Engineer: A phenylalanine on a target helix sits at the heart of this site. The target is the AP complex sigma subunit from Opisthokonta: MIHFMLLFSRQGKLRLQKWYISHAFKQQKKIIRELTTLILSRKAKMCSFVEWKDMKIVYKRYASLYFCCAIDSSDNELLTLEIIHRYVELLDKYFGSVCELDIIFNFEKAYFILDELLIGGEVQETSKKAVLKSITSQDMLQEEETPQGIFEDQGLG

The starting design is an 87-residue minibinder: GPRLSLDEVFNAVKRLMGPRLTPEMAEVLREVLEEFAEGDPNAEFVMRVRRVEANGEEFLRVKIYRIDKNGNVLKKMTFKMPIRVFQ

A model of the two together, with the target as the first chain:
Amino acid sequence: MIHFMLLFSRQGKLRLQKWYISHAFKQQKKIIRELTTLILSRKAKMCSFVEWKDMKIVYKRYASLYFCCAIDSSDNELLTLEIIHRYVELLDKYFGSVCELDIIFNFEKAYFILDELLIGGEVQETSKKAVLKSITSQDMLQEEETPQGIFEDQGLG
Amino acid sequence: GPRLSLDEVFNAVKRLMGPRLTPEMAEVLREVLEEFAEGDPNAEFVMRVRRVEANGEEFLRVKIYRIDKNGNVLKKMTFKMPIRVFQ
């Protein structure tokens, strides 16, 4: 079972948080501070897995964002890393080279995509195709441009 | 397109978002732009904004190009902001 998912910047600033196990607000802040400090102190070549308290921490960096999951000590860390990869793939398909600003300016959509992948800290029984279909039926086509030009500067200066 | 400073890009995005840009969002925007400039106080940019849509939702797609003195593109950043999500 996934206890929580965190997204944070290279500077340790939280961008997204989803809690599947209830924690008091003060405890959540402590967990965030401790895990961001721990993960950011690790060298880039270090393993994506670390034991922390009574949990396993699975993390990976993609561009400017760190993705962090906490799981039960008995759970599969490799499967959890695959879940992180899939979430990143979905974000990237939707936003097209996702960055921090996409998450911050579109937090409701970022949470929606996560909730299509996970319910109650468990992976939904869906293939990658099924999850993408649920997201793409209406939303992934937003890359279609309309030349209406309300704030456009078409040239490089 | 006109050559912009970091502050001019920041203010342009701030203007596009209007009152929807919270202080927290503005802080993130500043941090991301400063990292994109890589500490160059003389960094120059070109900004492109296009309206895009999907399934009845409208977004502004913002592209920011960091350029050198000769107009060559050094780096590019692209992101989307919703036009109507916060109505």

Analyst: That is target Phe105, surrounded by binder Met17, Leu21, Met25, Phe79, Met81 and Pro82. Every structure and binding effect here is computed, not measured.

Engineer: With that design as the parent sequence, what does arginine in place of Pro2 do?

Analyst: It is predicted to be tolerated, with no real change. This loop proline has no lasting target contact, and arginine only grazes target Gln154. The parent sequence stays.

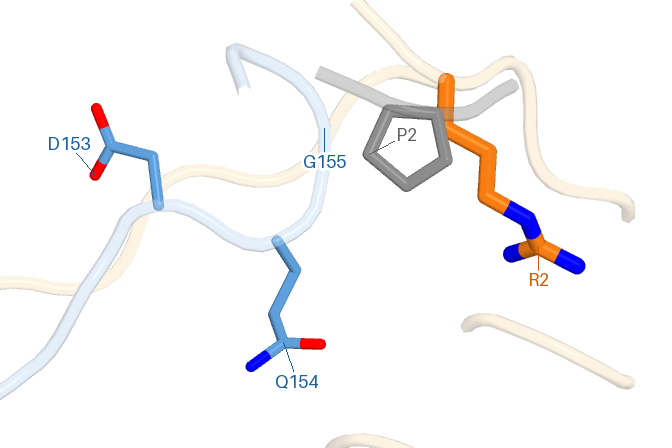
Arginine (orange) in place of Pro2 (gray), with target Asp153, Gln154 and Gly155 (blue). Throughout, dashed lines are the polar contacts of just the one model drawn; a bond that most other predictions lack is treated as absent in the text.

Engineer: And asparagine in place of Met47?

Analyst: That is expected to hurt, so it is dropped. Methionine, on the first strand, brushes target Asp153, whereas asparagine rests against target Leu156. The binder shifts and its Glu31 loses a salt bridge to target Arg15, which may outweigh the new packing.

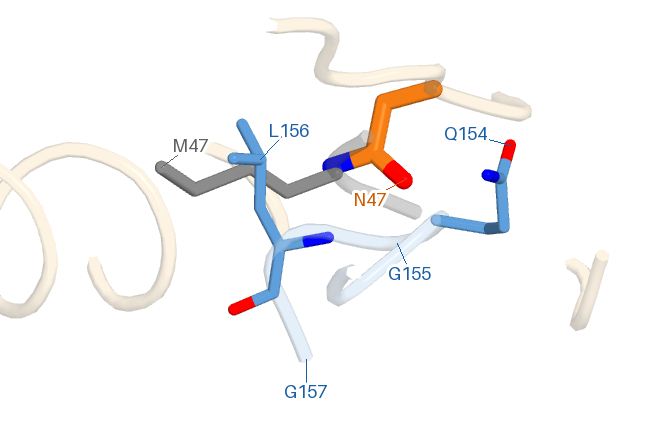
Asparagine in place of Met47, with target Gln154 through Gly157.

Engineer: What about tyrosine in place of Val49, with asparagine in place of Thr78?

Analyst: The pair is predicted to be neutral and is not kept. On the first strand, tyrosine gives up valine's packing against target Phe151 and its backbone hydrogen bond with target Glu152. On the third, threonine skims target Cys99 and Asp102, while asparagine hydrogen-bonds to the backbone of target Gly96, perhaps compensating.

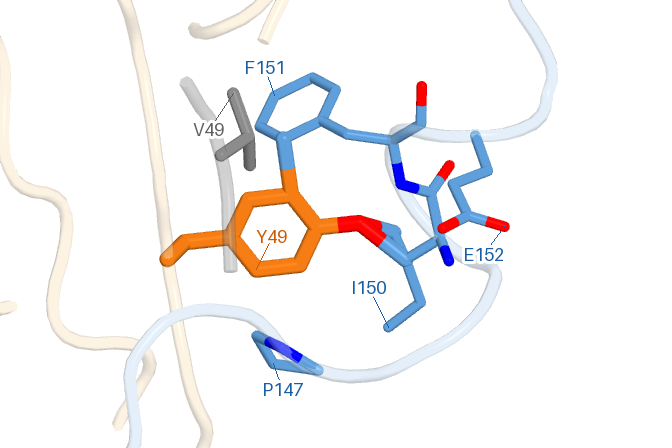
Tyrosine in place of Val49, with target Pro147, Ile150, Phe151 and Glu152.

Engineer: How does leucine in place of Phe79 fare?

Analyst: It is predicted to be severely damaging and is discarded. The third-strand phenylalanine lies against target Leu101 and Phe105; with leucine, no reliable binding arrangement emerges. Leucine is also hydrophobic, so the ring's size and flat face probably matter.

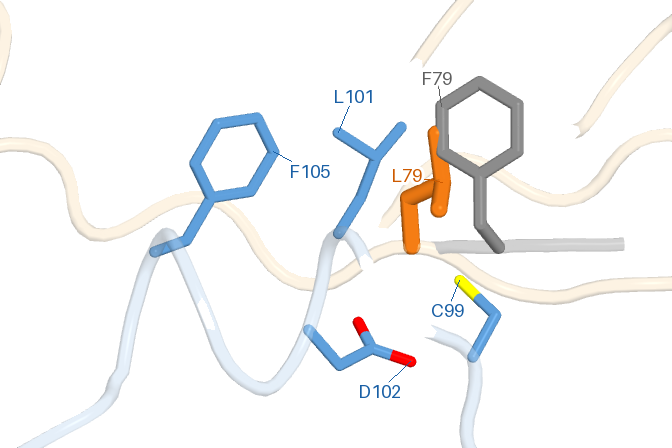
Leucine in place of Phe79, with target Cys99, Leu101, Asp102 and Phe105.

Engineer: Tyrosine in place of Val46, plus asparagine in place of Ile67?

Analyst: Together they are predicted to be tolerated, without displacing the parent sequence. Valine's first-strand contact with target Leu156 disappears, suggesting it is dispensable. Position 67, on the second strand, has no stable target contact either way.

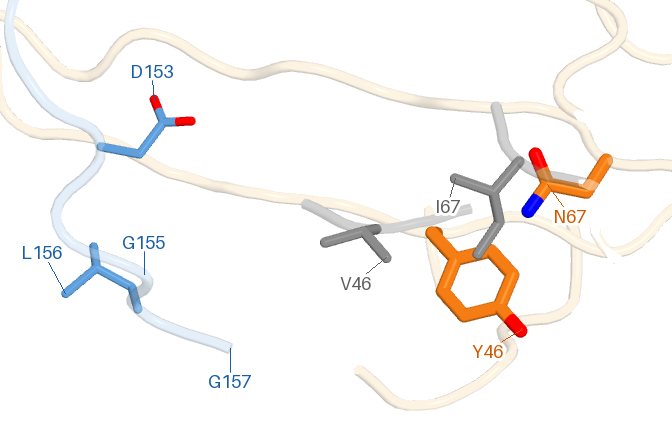
Tyrosine in place of Val46 and asparagine in place of Ile67, with target Asp153, Gly155, Leu156 and Gly157.

Engineer: What comes of proline in place of Arg50?

Analyst: This mutation is expected to hurt and is left behind. Arginine forms a salt bridge with target Glu152, while proline hardly reaches target Thr146 and Gln148. Lacking both the charge and a backbone amide hydrogen, proline may also unsettle the first strand.

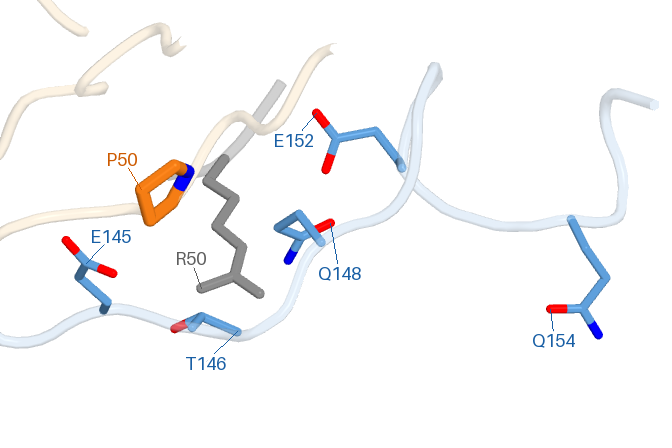
Proline in place of Arg50, with target Glu145, Thr146, Gln148 and Glu152.

Engineer: And arginine in place of Glu53?

Analyst: It is predicted to be advantageous and enters the parent sequence. Glutamate, on the first strand, only brushes target Leu141, Gln142 and Glu144. Arginine pairs backbone to backbone with that Glu144, and binder Arg51 does likewise with target Thr146. Replacing a negative charge with a positive one may let this acidic stretch settle alongside.

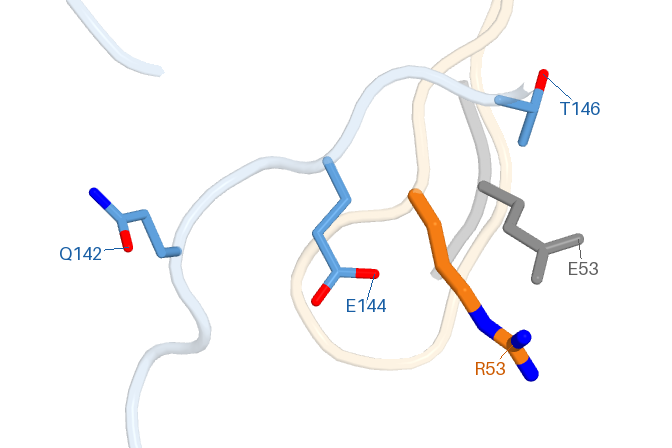
Arginine in place of Glu53, with target Gln142, Glu144 and Thr146.

Engineer: This round has arginine in place of Leu29 and glutamine in place of Glu35. What happens?

Analyst: They are expected to hurt badly, and neither is kept. In the parent sequence's second helix, Leu29 meets target Leu101, while Glu35 bonds with target Arg10 and Gln11, despite sitting near target Glu100. The variant cannot be placed on the target with confidence. Burying a charge could be responsible, as could losing the Arg10 salt bridge.

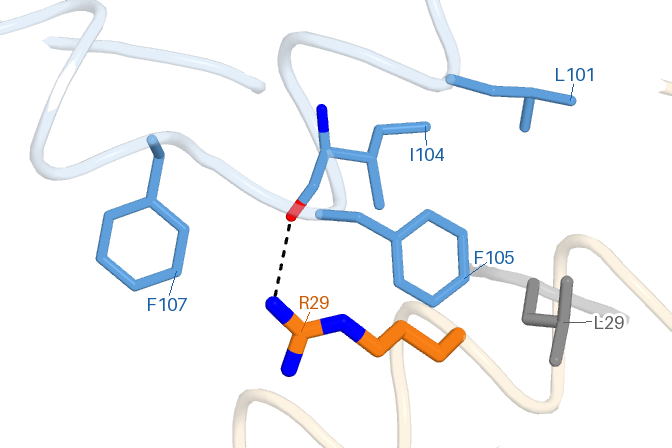
Arginine in place of Leu29, with target Leu101, Ile104, Phe105 and Phe107.

Engineer: Serine in place of Val52?

Analyst: That is predicted to be damaging, so valine stays. From the first strand, valine presses against target Glu143 and Glu145, whereas serine merely skims target Leu141 and Glu144. Valine's branched bulk and preference for strands plausibly support this edge.

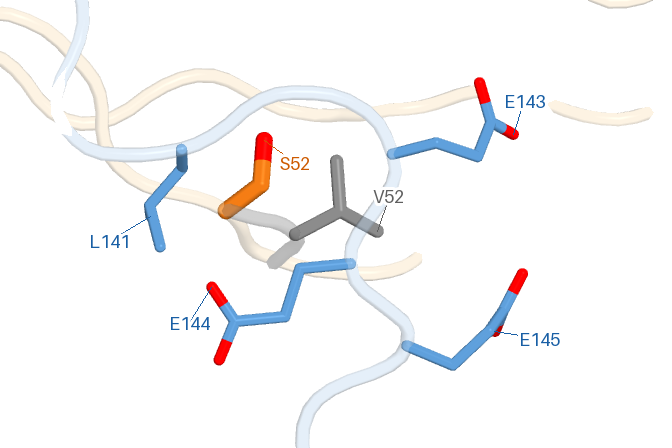
Serine in place of Val52, with target Leu141 and Glu143 through Glu145.

Engineer: What about methionine in place of Leu21, with tyrosine in place of Leu60?

Analyst: The combination is expected to help, and both carry forward. Loop position 21 touches target Phe105 before and after, while second-strand position 60 has no persistent target contact with either side chain. The binder shifts, bringing its Val13 onto Phe105 but losing the Arg51 backbone bond. Better enclosure of the ring may explain the gain, though neither mutation can be credited alone.

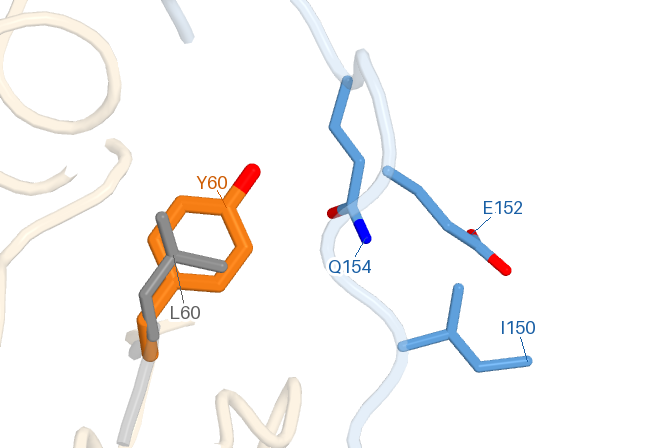
Tyrosine in place of Leu60, with target Ile150, Glu152 and Gln154.

Engineer: How about threonine in place of Pro82?

Analyst: It is predicted to be strongly damaging and is set aside. This third-strand position trades packing against target Phe105 for a hydrogen bond to target Asn106, and the binder moves. A small polar side chain may offer too little nonpolar surface here.

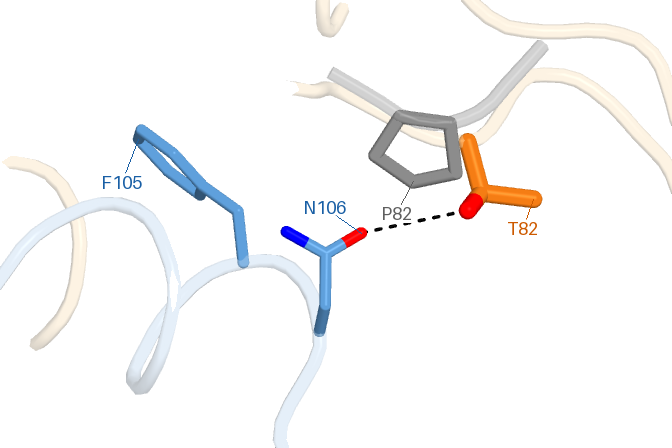
Threonine in place of Pro82, with target Phe105 and Asn106.

Engineer: Valine in place of Ala12?

Analyst: No real change is expected, so the parent sequence stands. Alanine, on the first helix, grazes target Phe151. The larger valine leans on target Leu156, apparently to little benefit.

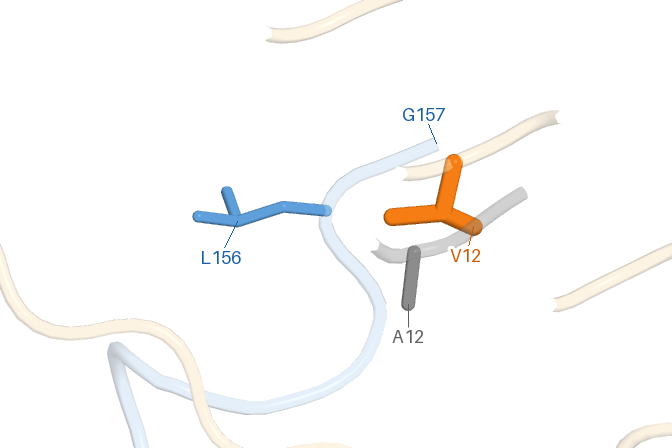
Valine in place of Ala12, with target Leu156 and Gly157.

Engineer: And histidine in place of Arg51, with asparagine in place of Tyr60?

Analyst: These are predicted to be tolerated, but bring no gain and are not retained. First-strand Arg51 has only a glancing contact with target Thr146, and neither new residue steadily engages the target. Tyrosine therefore seems inessential at position 60.

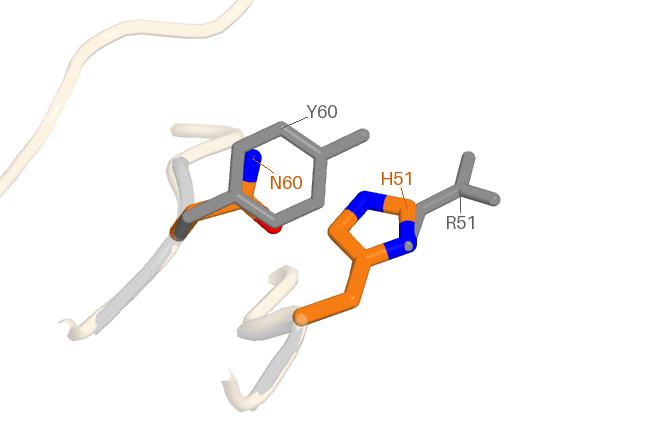
Histidine in place of Arg51 and asparagine in place of Tyr60, with the old binder overlaid on the new pose and no target residue near enough to draw.

Engineer: What of phenylalanine in place of Met17, plus isoleucine in place of Val85?

Analyst: The predicted effect is neutral, leaving the parent sequence unchanged. From the first helix, phenylalanine meets target Phe105 as methionine does, so either hydrophobic side chain seems to serve. Third-strand position 85 has no regular target partner in either design.

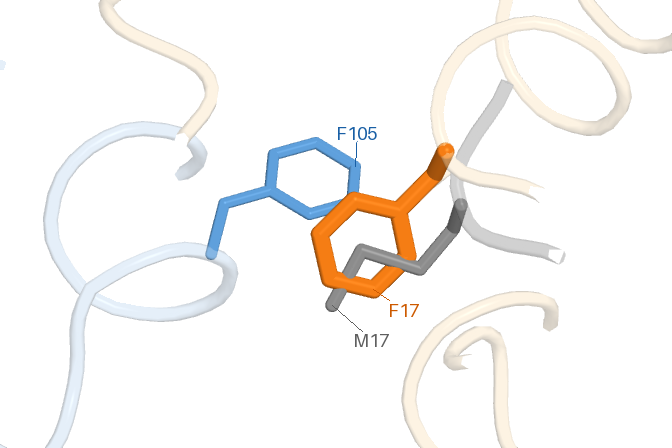
Phenylalanine in place of Met17, with target Phe105.

Engineer: Glycine in place of Val28, with isoleucine in place of Pro82?

Analyst: This pair is predicted to be advantageous, and both are kept. On the second helix, glycine loses most of valine's contact with target Arg15 and Ile104. Isoleucine exchanges proline's contact with target Phe105 for packing against target Tyr94, Asn106 and Lys109, plus a backbone hydrogen bond to Asn106. Threonine also bonds to Asn106, so isoleucine's nonpolar bulk may be the difference, though its effect cannot be separated from glycine's.

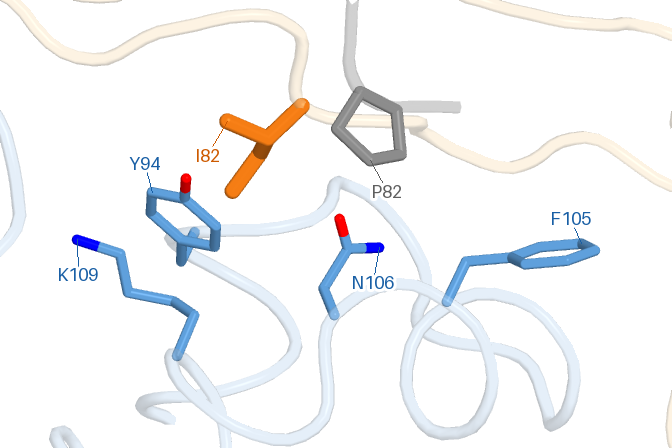
Isoleucine in place of Pro82, with target Tyr94, Phe105, Asn106 and Lys109.

Engineer: Which design ranks best overall?

Analyst: The one carrying Met21, Gly28, Arg53, Tyr60 and Ile82, predicted to be far better than the start, with a confidently modelled interface: GPRLSLDEVFNAVKRLMGPRMTPEMAEGLREVLEEFAEGDPNAEFVMRVRRVRANGEEFYRVKIYRIDKNGNVLKKMTFKMIIRVFQ

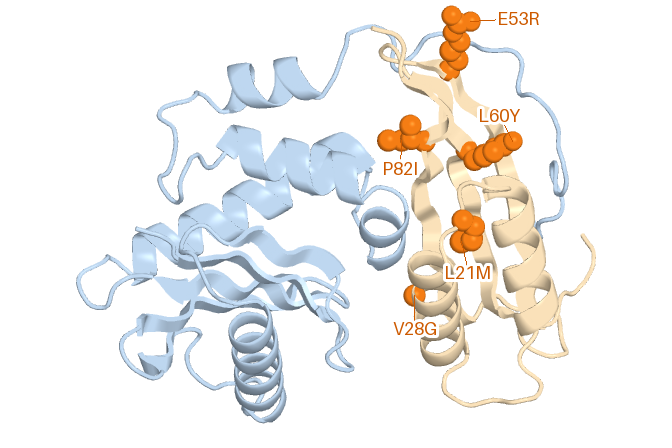
The final complex, with the target pale blue, the binder pale orange and side chains that differ from the start as orange spheres.

Engineer: So what does this target want from a binder?

Analyst: The predictions favor a hydrophobic cover over target Leu101 and Phe105, built from binder positions 13, 17, 21, 25, 29, 32, 77 and 81, with an aromatic ring at 79. Beside it, binder Lys80 and Ile82 lie against target Tyr94 and hydrogen-bond through their backbones to target Asn106. At the rim, binder Glu31 pairs with target Lys13 and Arg15, and binder Glu57 with target Lys109. Along the first strand, valine at 52 and arginine at 53 are preferred.

They disfavor leucine at 79, small polar side chains at 47, 52 or 82, proline at 50, and arginine at 29 combined with glutamine at 35. Extra contact with the target's tail around Leu156 is expected to offer little.